# Substitutions in an antibody Fv against a Rhizobium BON domain-containing protein

The target is a BON domain-containing protein from Rhizobium: MVFKPGTFFGEQPEIEVEFKNHAKLEEDIANALAVAGGIDAADVNVTVDGAGVVLSGSVATQEEIARATAVAEAISGTHPVRNDIAIG

The starting Fv, numbered sequentially along its heavy (H:) and light (L:) chains: VH: EVKLEESGGGLVQPGGSMKLSCVASGIFFDVTGMSWVRQSPEKGLEWVAEIRIKLFNYATHYAASVKGRFTISRDDSKSSVYLQMNNLRPEDTGIYYCTTLKGLDRLLLYWGQGTSLTVSS VL: DIVLTQSPASLAVSLGQRATISCRASESVLSQGYNFLNWFQQRPGQPPKLLIYAASNLESGVPARFSGSGSGTDFSLNIHPMEEDDTAMYFCQQSYSLPLTFGGGTKLEIK

Here is the predicted structure of the unmutated complex.
């Protein structure tokens, strides 16, 4: 679909550290949530500000909340992840 | 609770081979990057290798001192990461830790207890 | 490779007093407002444990008596008040570029 096999975001991981900004980080995390599996991400929102990454919206289970956090953390690094997702 | 347990270390002669294993629990392993870091009295802490997640095509990177001799790999179904070490040298001696990587900027968040490798005649 | 130079190599601090450890990077680790400089504690017989990330952010569960400061090439770890449990090796570490590199360590003791 949007994500090609063999690459994520079309760049090598070590180069991506140099290009991180809030909008890029939001996009990268949203894409990761969409493709990682184990989460119905249709109603999950990603917001990045100076304080970190906020996940909001809704999912079906507590396990999906925990997995969404883990997926976001695979991208975020030094940006802390706060989870405001509700079970809906 | 996150737990990383390394195994497979020991005594080996120069030129020999050894494979280290690390089993993880308490994390979503399939979306957690993994790394190996070693420690010796002479050189301190040295990053050795990393392996990314399936989302990143399992990309790997190595320290120059081990490139071509060491191979990092992972088995997501076993929540395990491995380090195959060939053509070992005395300077590879040390304690080897497996670690988790948080984010693309490689925050070394969780560490195992380490496994000892001695390369000596 | 980015070389991290820590000072002092060894430090003895009285219980309740302030310990300050310095880390100097051979080139800037600052990018887009973030300092890719972390601090680790290693107690005897244990693996390293993350204390501070991005120069000044406390990792979850780390006591507030630990603090980090600095930017670019010059960084400090502060421990105040010093407690017995703080006897350990301390390492700075950069994640700005590969290879990831560590400082040589500072041995901190109670006196």
């Amino acid at each position: 679909m949007v994500f090609k096999p063999g690459t994520f975001f079309g760049e090598q991981p070590e180069i991506e550290v140099e290009f991180k900004n809030h909008a890029k980080l939001e996009e990268d995390i949203a894409n990761a949530l969409a493709v990682a599996g184990g989460i119905d991400a249709a109603d999950v929102n990603v917001t990045v500000d100076g304080a970190g990454v906020v996940l909001s919206g809704s999912v079906a289970t507590q396990e999906e909340i925990a997995r969404a956090t883990a997926v976001a953390e695979a991208i975020s690094g030094t940006h802390p992840v706060r989870n405001d997702i509700a079970i809906g | 609770e996150v737990k990383l347990e390394e195994s497979g270390g020991g005594l080996v002669q120069p030129g020999g081979s050894m494979k280290l294993s690390c089993v993880a629990s308490g994390i979503f392993f399939d979306v957690t990057g993994m790394s190996w870091v070693r420690q010796s009295p002479e050189k301190g802490l040295e990053w050795v290798a990393e392996i990314r997640i399936k989302l990143f095509n399992y990309a790997t990177h190595y320290a120059a001192s081990v490139k071509g001799r060491f191979t990092i790999s992972r088995d997501d179904s076993k929540s395990s990461v491995y380090l195959q070490m060939n053509n070992l040298r005395p300077e590879d001696t040390g304690i080897y830790y497996c670690t988790t990587l948080k984010g693309l900027d490689r925050l070394l968040l969780y560490w195992g207890q380490g496994t000892s490798l001695t390369v000596s005649s | 490779d980015i070389v991290l130079t820590q000072s002092p190599a060894s430090l003895a601090v009285s219980l309740g007093q302030r310990a300050t450890i310095s880390c100097r990077a051979s080139e800037s680790v600052l990018s887009q407002g973030y300092n890719f400089l972390n601090w680790f504690q290693q107690r005897p017989g244990q693996p390293p444990k993350l204390l501070i990330y991005a120069a000044s952010n406390l990792e979850s569960g780390v006591p507030a008596r630990f603090s980090g400061s600095g930017s670019g090439t010059d960084f400090s770890l502060n421990i105040h008040p010093m407690e017995e449990d703080d006897t350990a090796m301390y390492f700075c570490q950069q994640s700005y570029s590969l290879p990831l590199t560590f400082g040589g360590g500072t041995k901190l003791e109670i006196k």

Nothing here is measured; all structures and outcomes are computed predictions.

## H:p.Gly103Tyr

In the model, H:p.Gly103Tyr probably impairs binding relative to the starting design. H:Gly103, in CDR-H3, makes a backbone-to-backbone hydrogen bond with target Glu73. With tyrosine, the Fv cannot be placed reliably, perhaps because the loop needs glycine's flexibility or small size. Glycine stays.

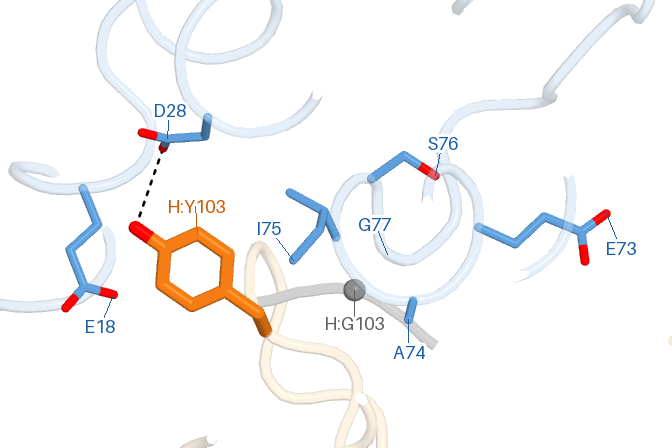
H:p.Gly103Tyr, with the old residue in gray, the new one in orange and target residues, including Glu73, Ala74 and Ile75, in blue. Only one of the repeated predictions is pictured each time, with dashes for its possible hydrogen bonds; the description keeps to bonds found in a majority of the models.

## H:p.Phe56Leu

With H:p.Phe56Leu, the Fv is predicted to hold the target more firmly. H:Phe56, in CDR-H2, rests against target Phe8 and Ile75, whereas leucine finds no lasting partner. The Fv shifts, losing the hydrogen bond from H:Gly103 to target Glu73 and the contact of H:Asp105 with target Gly77. These losses do not explain the gain, but this candidate becomes the best design so far.

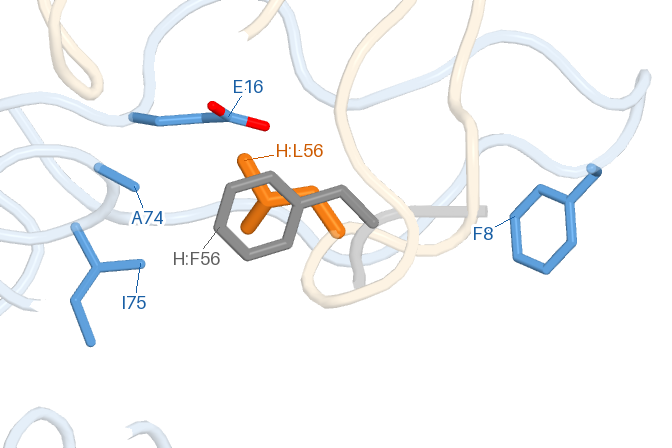
H:p.Phe56Leu with target Phe8, Glu16, Ala74 and Ile75.

## H:p.Arg106Asn

If H:p.Arg106Asn is made, binding is expected to be poorer. H:Arg106, in CDR-H3, only grazes target Glu14; asparagine makes no consistent contact, and the Fv moves. Arginine's positive charge may attract the glutamate even without close packing. Arginine is kept.

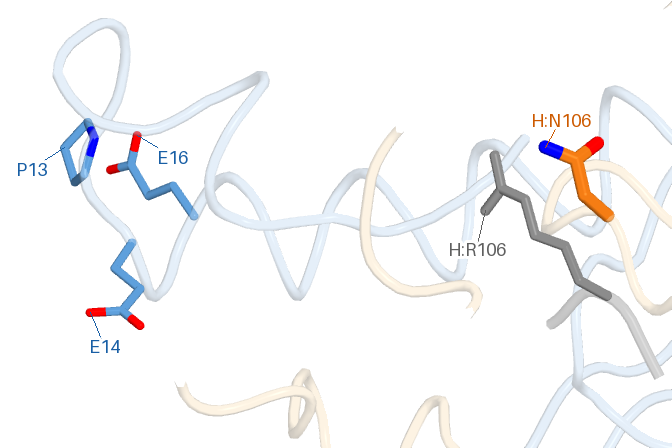
H:p.Arg106Asn with target Pro13, Glu14 and Glu16.

## L:p.Leu98Ser

Following L:p.Leu98Ser, predicted binding is reduced. L:Leu98, in CDR-L3, has no stable contact with the target here, while serine brushes target Glu14 in an altered pose. The contacts offer no clear explanation, and the substitution is dropped.

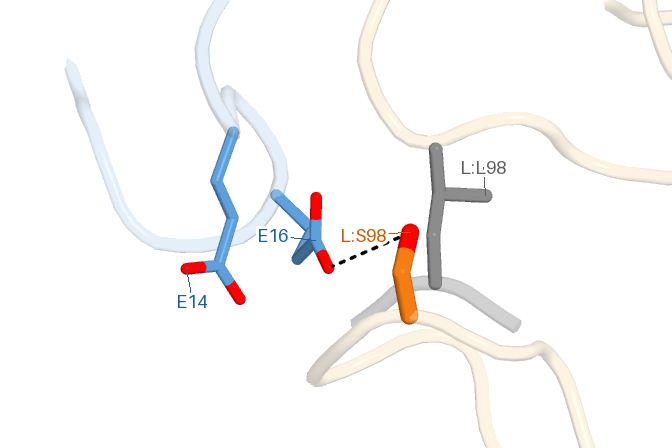
L:p.Leu98Ser with target Glu14 and Glu16.

## L:p.Ser95Asn

L:p.Ser95Asn probably improves binding, according to the prediction. L:Ser95, in CDR-L3, has no regular partner on the target, and asparagine only just reaches target Val17. The Fv resettles, bringing H:Asp105 back against target Gly77, so the benefit may be indirect. The substitution joins H:p.Phe56Leu in the best design so far.

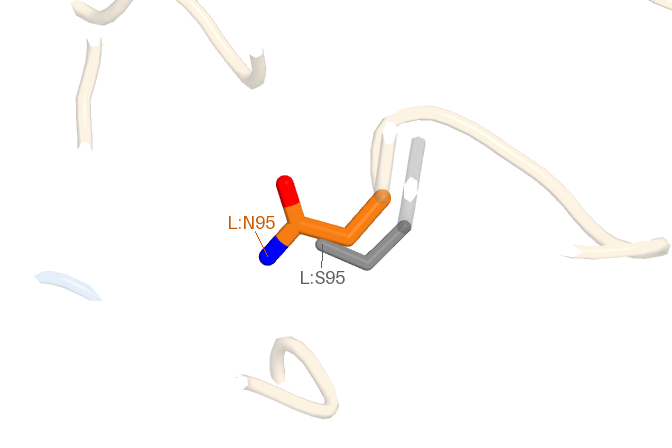
L:p.Ser95Asn, with no target residue near enough to be drawn.

## H:p.Leu55Met

With H:p.Leu55Met, the Fv is predicted to hold the target about as firmly. H:Leu55, in CDR-H2, lies against target Val35. Methionine meets target Ala32 instead, and H:Asp105 loses its contact with target Gly77. One small hydrophobic contact seems to replace another, and leucine stays.

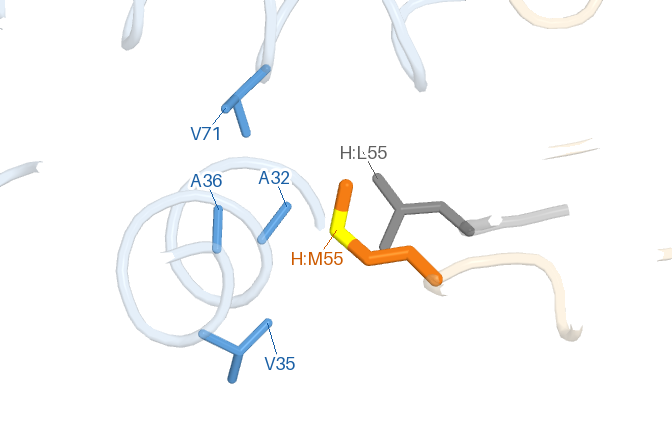
H:p.Leu55Met with target Ala32, Val35, Ala36 and Val71.

## H:p.Leu104Tyr

If H:p.Leu104Tyr is made, modelled binding is poorer. H:Leu104, in CDR-H3, packs against target Ile75, pairing two aliphatic side chains. With tyrosine the pose changes, and the new residue merely skims target Glu73, Ala74, Ile75 and Gly77. Several glancing contacts apparently cannot replace one snug fit, so leucine is retained.

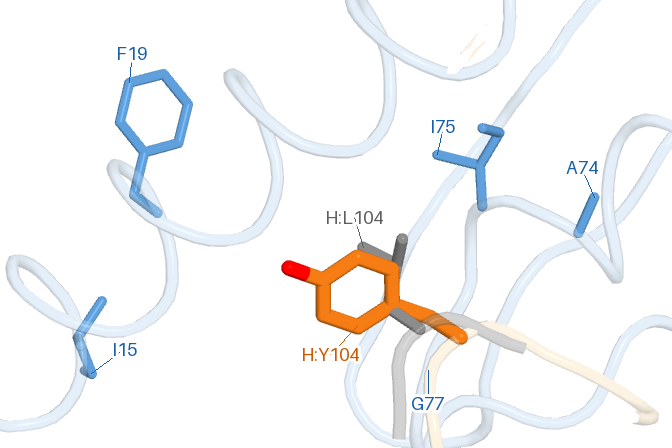
H:p.Leu104Tyr with target Ile15, Phe19, Ala74, Ile75 and Gly77.

## L:p.Leu98Asp

Following L:p.Leu98Asp, computed binding is reduced. In the best design so far, L:Leu98 now rests on target Glu14. Aspartate gives this up for a faint contact with target Phe8, while the Fv shifts and H:Leu55 reaches target Ala32. Repulsion from the glutamate may contribute, but neutral serine also fares worse, suggesting that leucine's nonpolar bulk matters. Leucine stays.

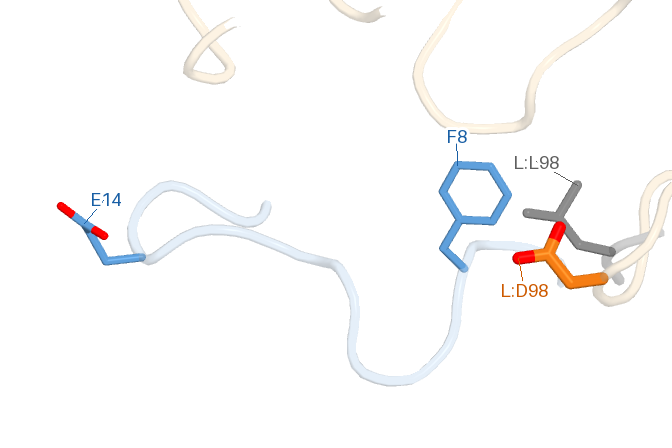
L:p.Leu98Asp with target Phe8 and Glu14.

## H:p.Leu56Phe

H:p.Leu56Phe, which restores the starting residue, probably impairs binding in the model. H:Leu56 now grazes target Phe9, whereas phenylalanine presses against target Ile15 and Ile75. As the pose changes, H:Gly103 regains its hydrogen bond with target Glu73, and H:Leu104 adds packing with target Val17 and a backbone hydrogen bond with target Ile75.

The richer contacts do not explain the result, but both directions of this exchange favor leucine, which is kept.

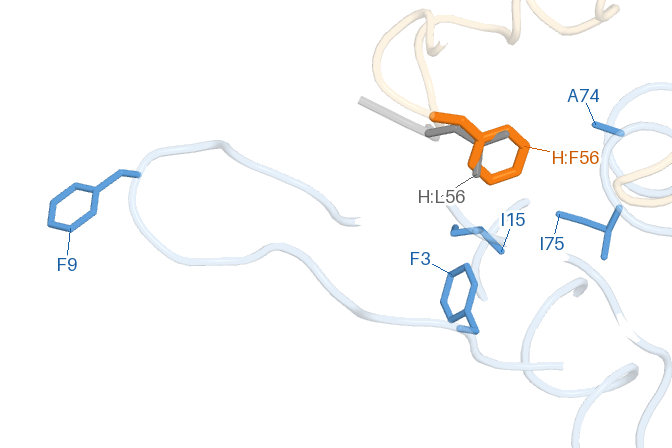
H:p.Leu56Phe with target Phe3, Phe9, Ile15, Ala74 and Ile75.

## H:p.Asp30Tyr

With H:p.Asp30Tyr, the Fv is predicted to hold the target far less firmly. H:Asp30, in CDR-H1, forms a salt bridge with Arg67 on a target helix. Bulky, neutral tyrosine cannot replace that charge pair, and no dependable pose emerges. The salt bridge is likely an anchor, and aspartate remains.

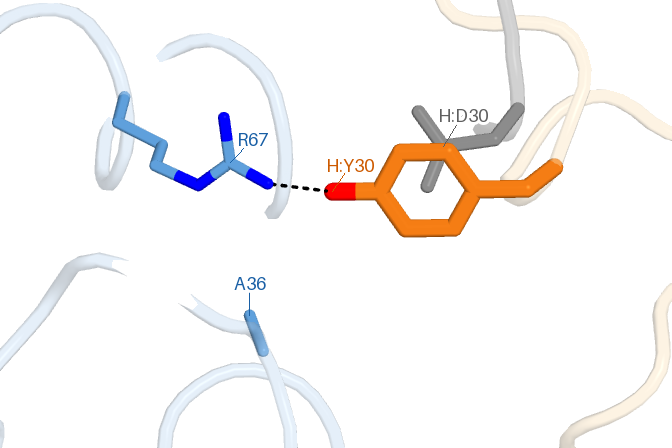
H:p.Asp30Tyr with target Ala36 and Arg67.

## H:p.Phe28Leu

If H:p.Phe28Leu is made, binding is expected to be much poorer. H:Phe28, in CDR-H1, covers target Glu63, Ala66, Arg67 and Ala70 on one face of a helix. With leucine, the placement of the Fv becomes uncertain. The small alanines plausibly leave a shallow platform that suits a broad, flat ring better than a branched chain. Phenylalanine stays.

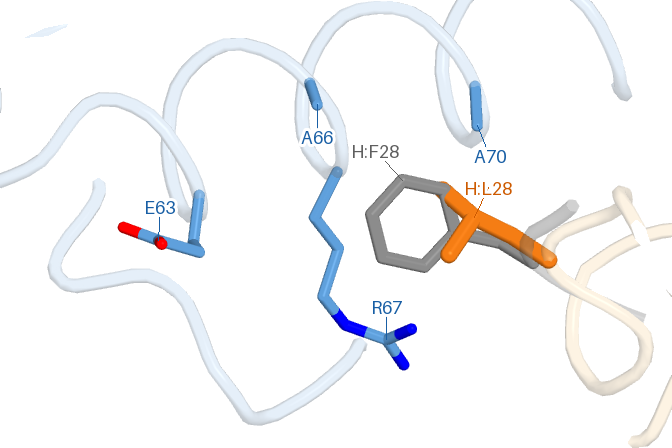
H:p.Phe28Leu with target Glu63, Ala66, Arg67 and Ala70.

## H:p.Leu55Phe

Following H:p.Leu55Phe, predicted binding is reduced. The ring keeps leucine's contact with target Val35 and adds target Ala32 and Ile75. The Fv moves, and H:Gly103 again bonds with target Glu73. These gains do not account for the decline. Since flexible methionine is tolerated, a rigid ring may be harder to accommodate. Leucine is kept.

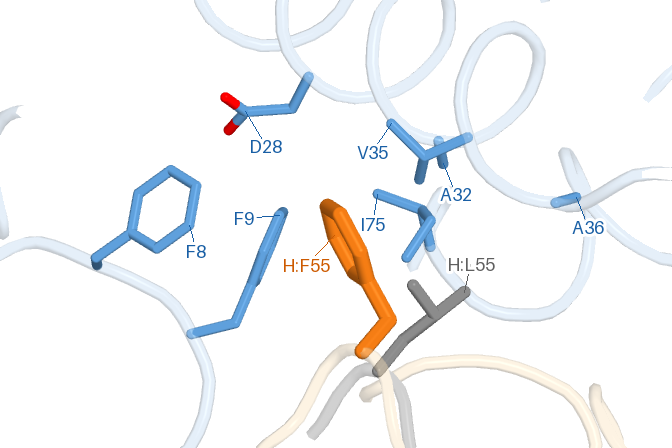
H:p.Leu55Phe with target residues including Ala32, Val35 and Ile75.

## H:p.Val31Asn

By prediction, H:p.Val31Asn probably impairs binding severely. H:Val31, in CDR-H1, sits against target Ala70 and Val71, and the asparagine candidate has no reliable pose. A polar amide would presumably shed water at this nonpolar patch without gaining hydrogen bonds in return. Valine remains.

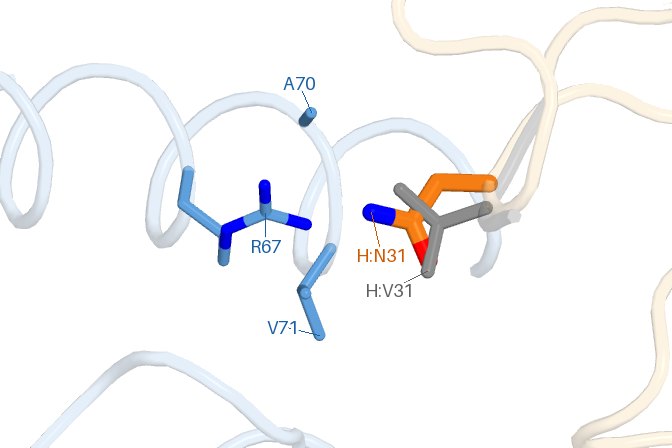
H:p.Val31Asn with target Arg67, Ala70 and Val71.

## H:p.Asp105Ile

With H:p.Asp105Ile, the Fv is predicted to hold the target more firmly. H:Asp105, in CDR-H3, contacts target Val17 and the target loop residues Gly77 and Thr78; isoleucine, in a shifted pose, keeps only Gly77. The hydrogen bonds that aspartate makes with target Thr78 in the starting design are already absent, so a nonpolar residue may avoid the cost of partly burying an unpaired charge. This candidate becomes the best design so far.

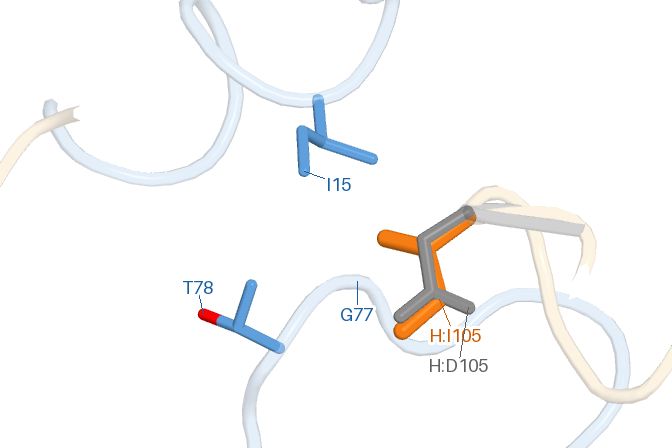
H:p.Asp105Ile, with the previous binder laid onto the new pose, beside target Ile15, Gly77 and Thr78.

## L:p.Tyr34Gly

If L:p.Tyr34Gly is made, binding is expected to be poorer. L:Tyr34, in CDR-L1, leans on target Thr78. Glycine has no side chain to maintain that contact, and the Fv shifts, suggesting that the ring helps seat it against the target loop. Tyrosine stays.

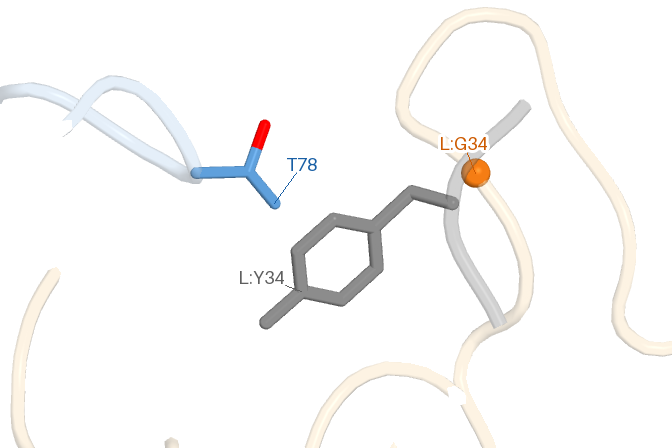
L:p.Tyr34Gly with target Thr78.

## The final design

The best design overall carries H:p.Phe56Leu, L:p.Ser95Asn and H:p.Asp105Ile. It is predicted to bind far better than the starting Fv, through a confidently modelled interface.

Its sequence: VH: EVKLEESGGGLVQPGGSMKLSCVASGIFFDVTGMSWVRQSPEKGLEWVAEIRIKLLNYATHYAASVKGRFTISRDDSKSSVYLQMNNLRPEDTGIYYCTTLKGLIRLLLYWGQGTSLTVSS VL: DIVLTQSPASLAVSLGQRATISCRASESVLSQGYNFLNWFQQRPGQPPKLLIYAASNLESGVPARFSGSGSGTDFSLNIHPMEEDDTAMYFCQQNYSLPLTFGGGTKLEIK

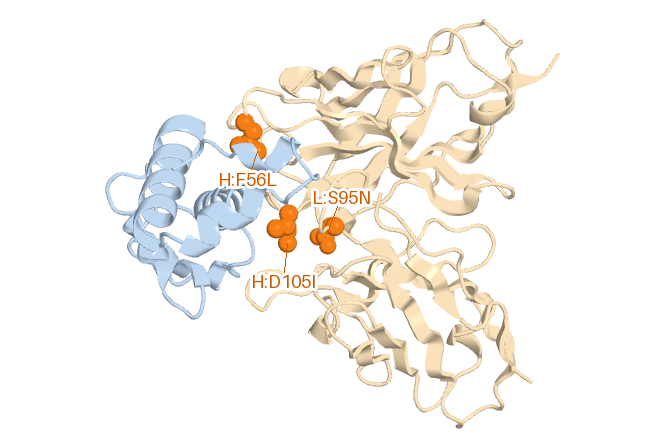
The whole final complex, with the target in pale blue, the binder in pale orange and the side chains that differ from the start as orange spheres.

## What this target wants from a binder

The predictions depend most on CDR-H1 meeting the target helix from Glu63 to Val71. They favor an aromatic ring at H:28, a negative charge at H:30 opposite target Arg67, and a compact hydrophobic residue at H:31.

Around this anchor, they favor nonaromatic hydrophobic side chains: leucine or methionine at H:55 near target Val35 and Ala32, leucine at H:104 on target Ile75, and isoleucine at H:105 on target Gly77. They also prefer H:Gly103, H:Arg106, L:Leu98 and the ring of L:Tyr34 on target Thr78. H:Leu56 and L:Asn95 help despite little direct contact. In the final model, H:Arg52 forms a salt bridge with target Glu14, L:Gln32 meets target Phe19 and L:Phe36 meets target Thr78, though no candidate tests these positions.

The predictions argue against disturbing the CDR-H1 anchor, placing aromatic rings at H:55, H:56, H:103 or H:104, and putting small polar or acidic residues at L:98. They also caution against choosing a candidate merely because it touches more of the target.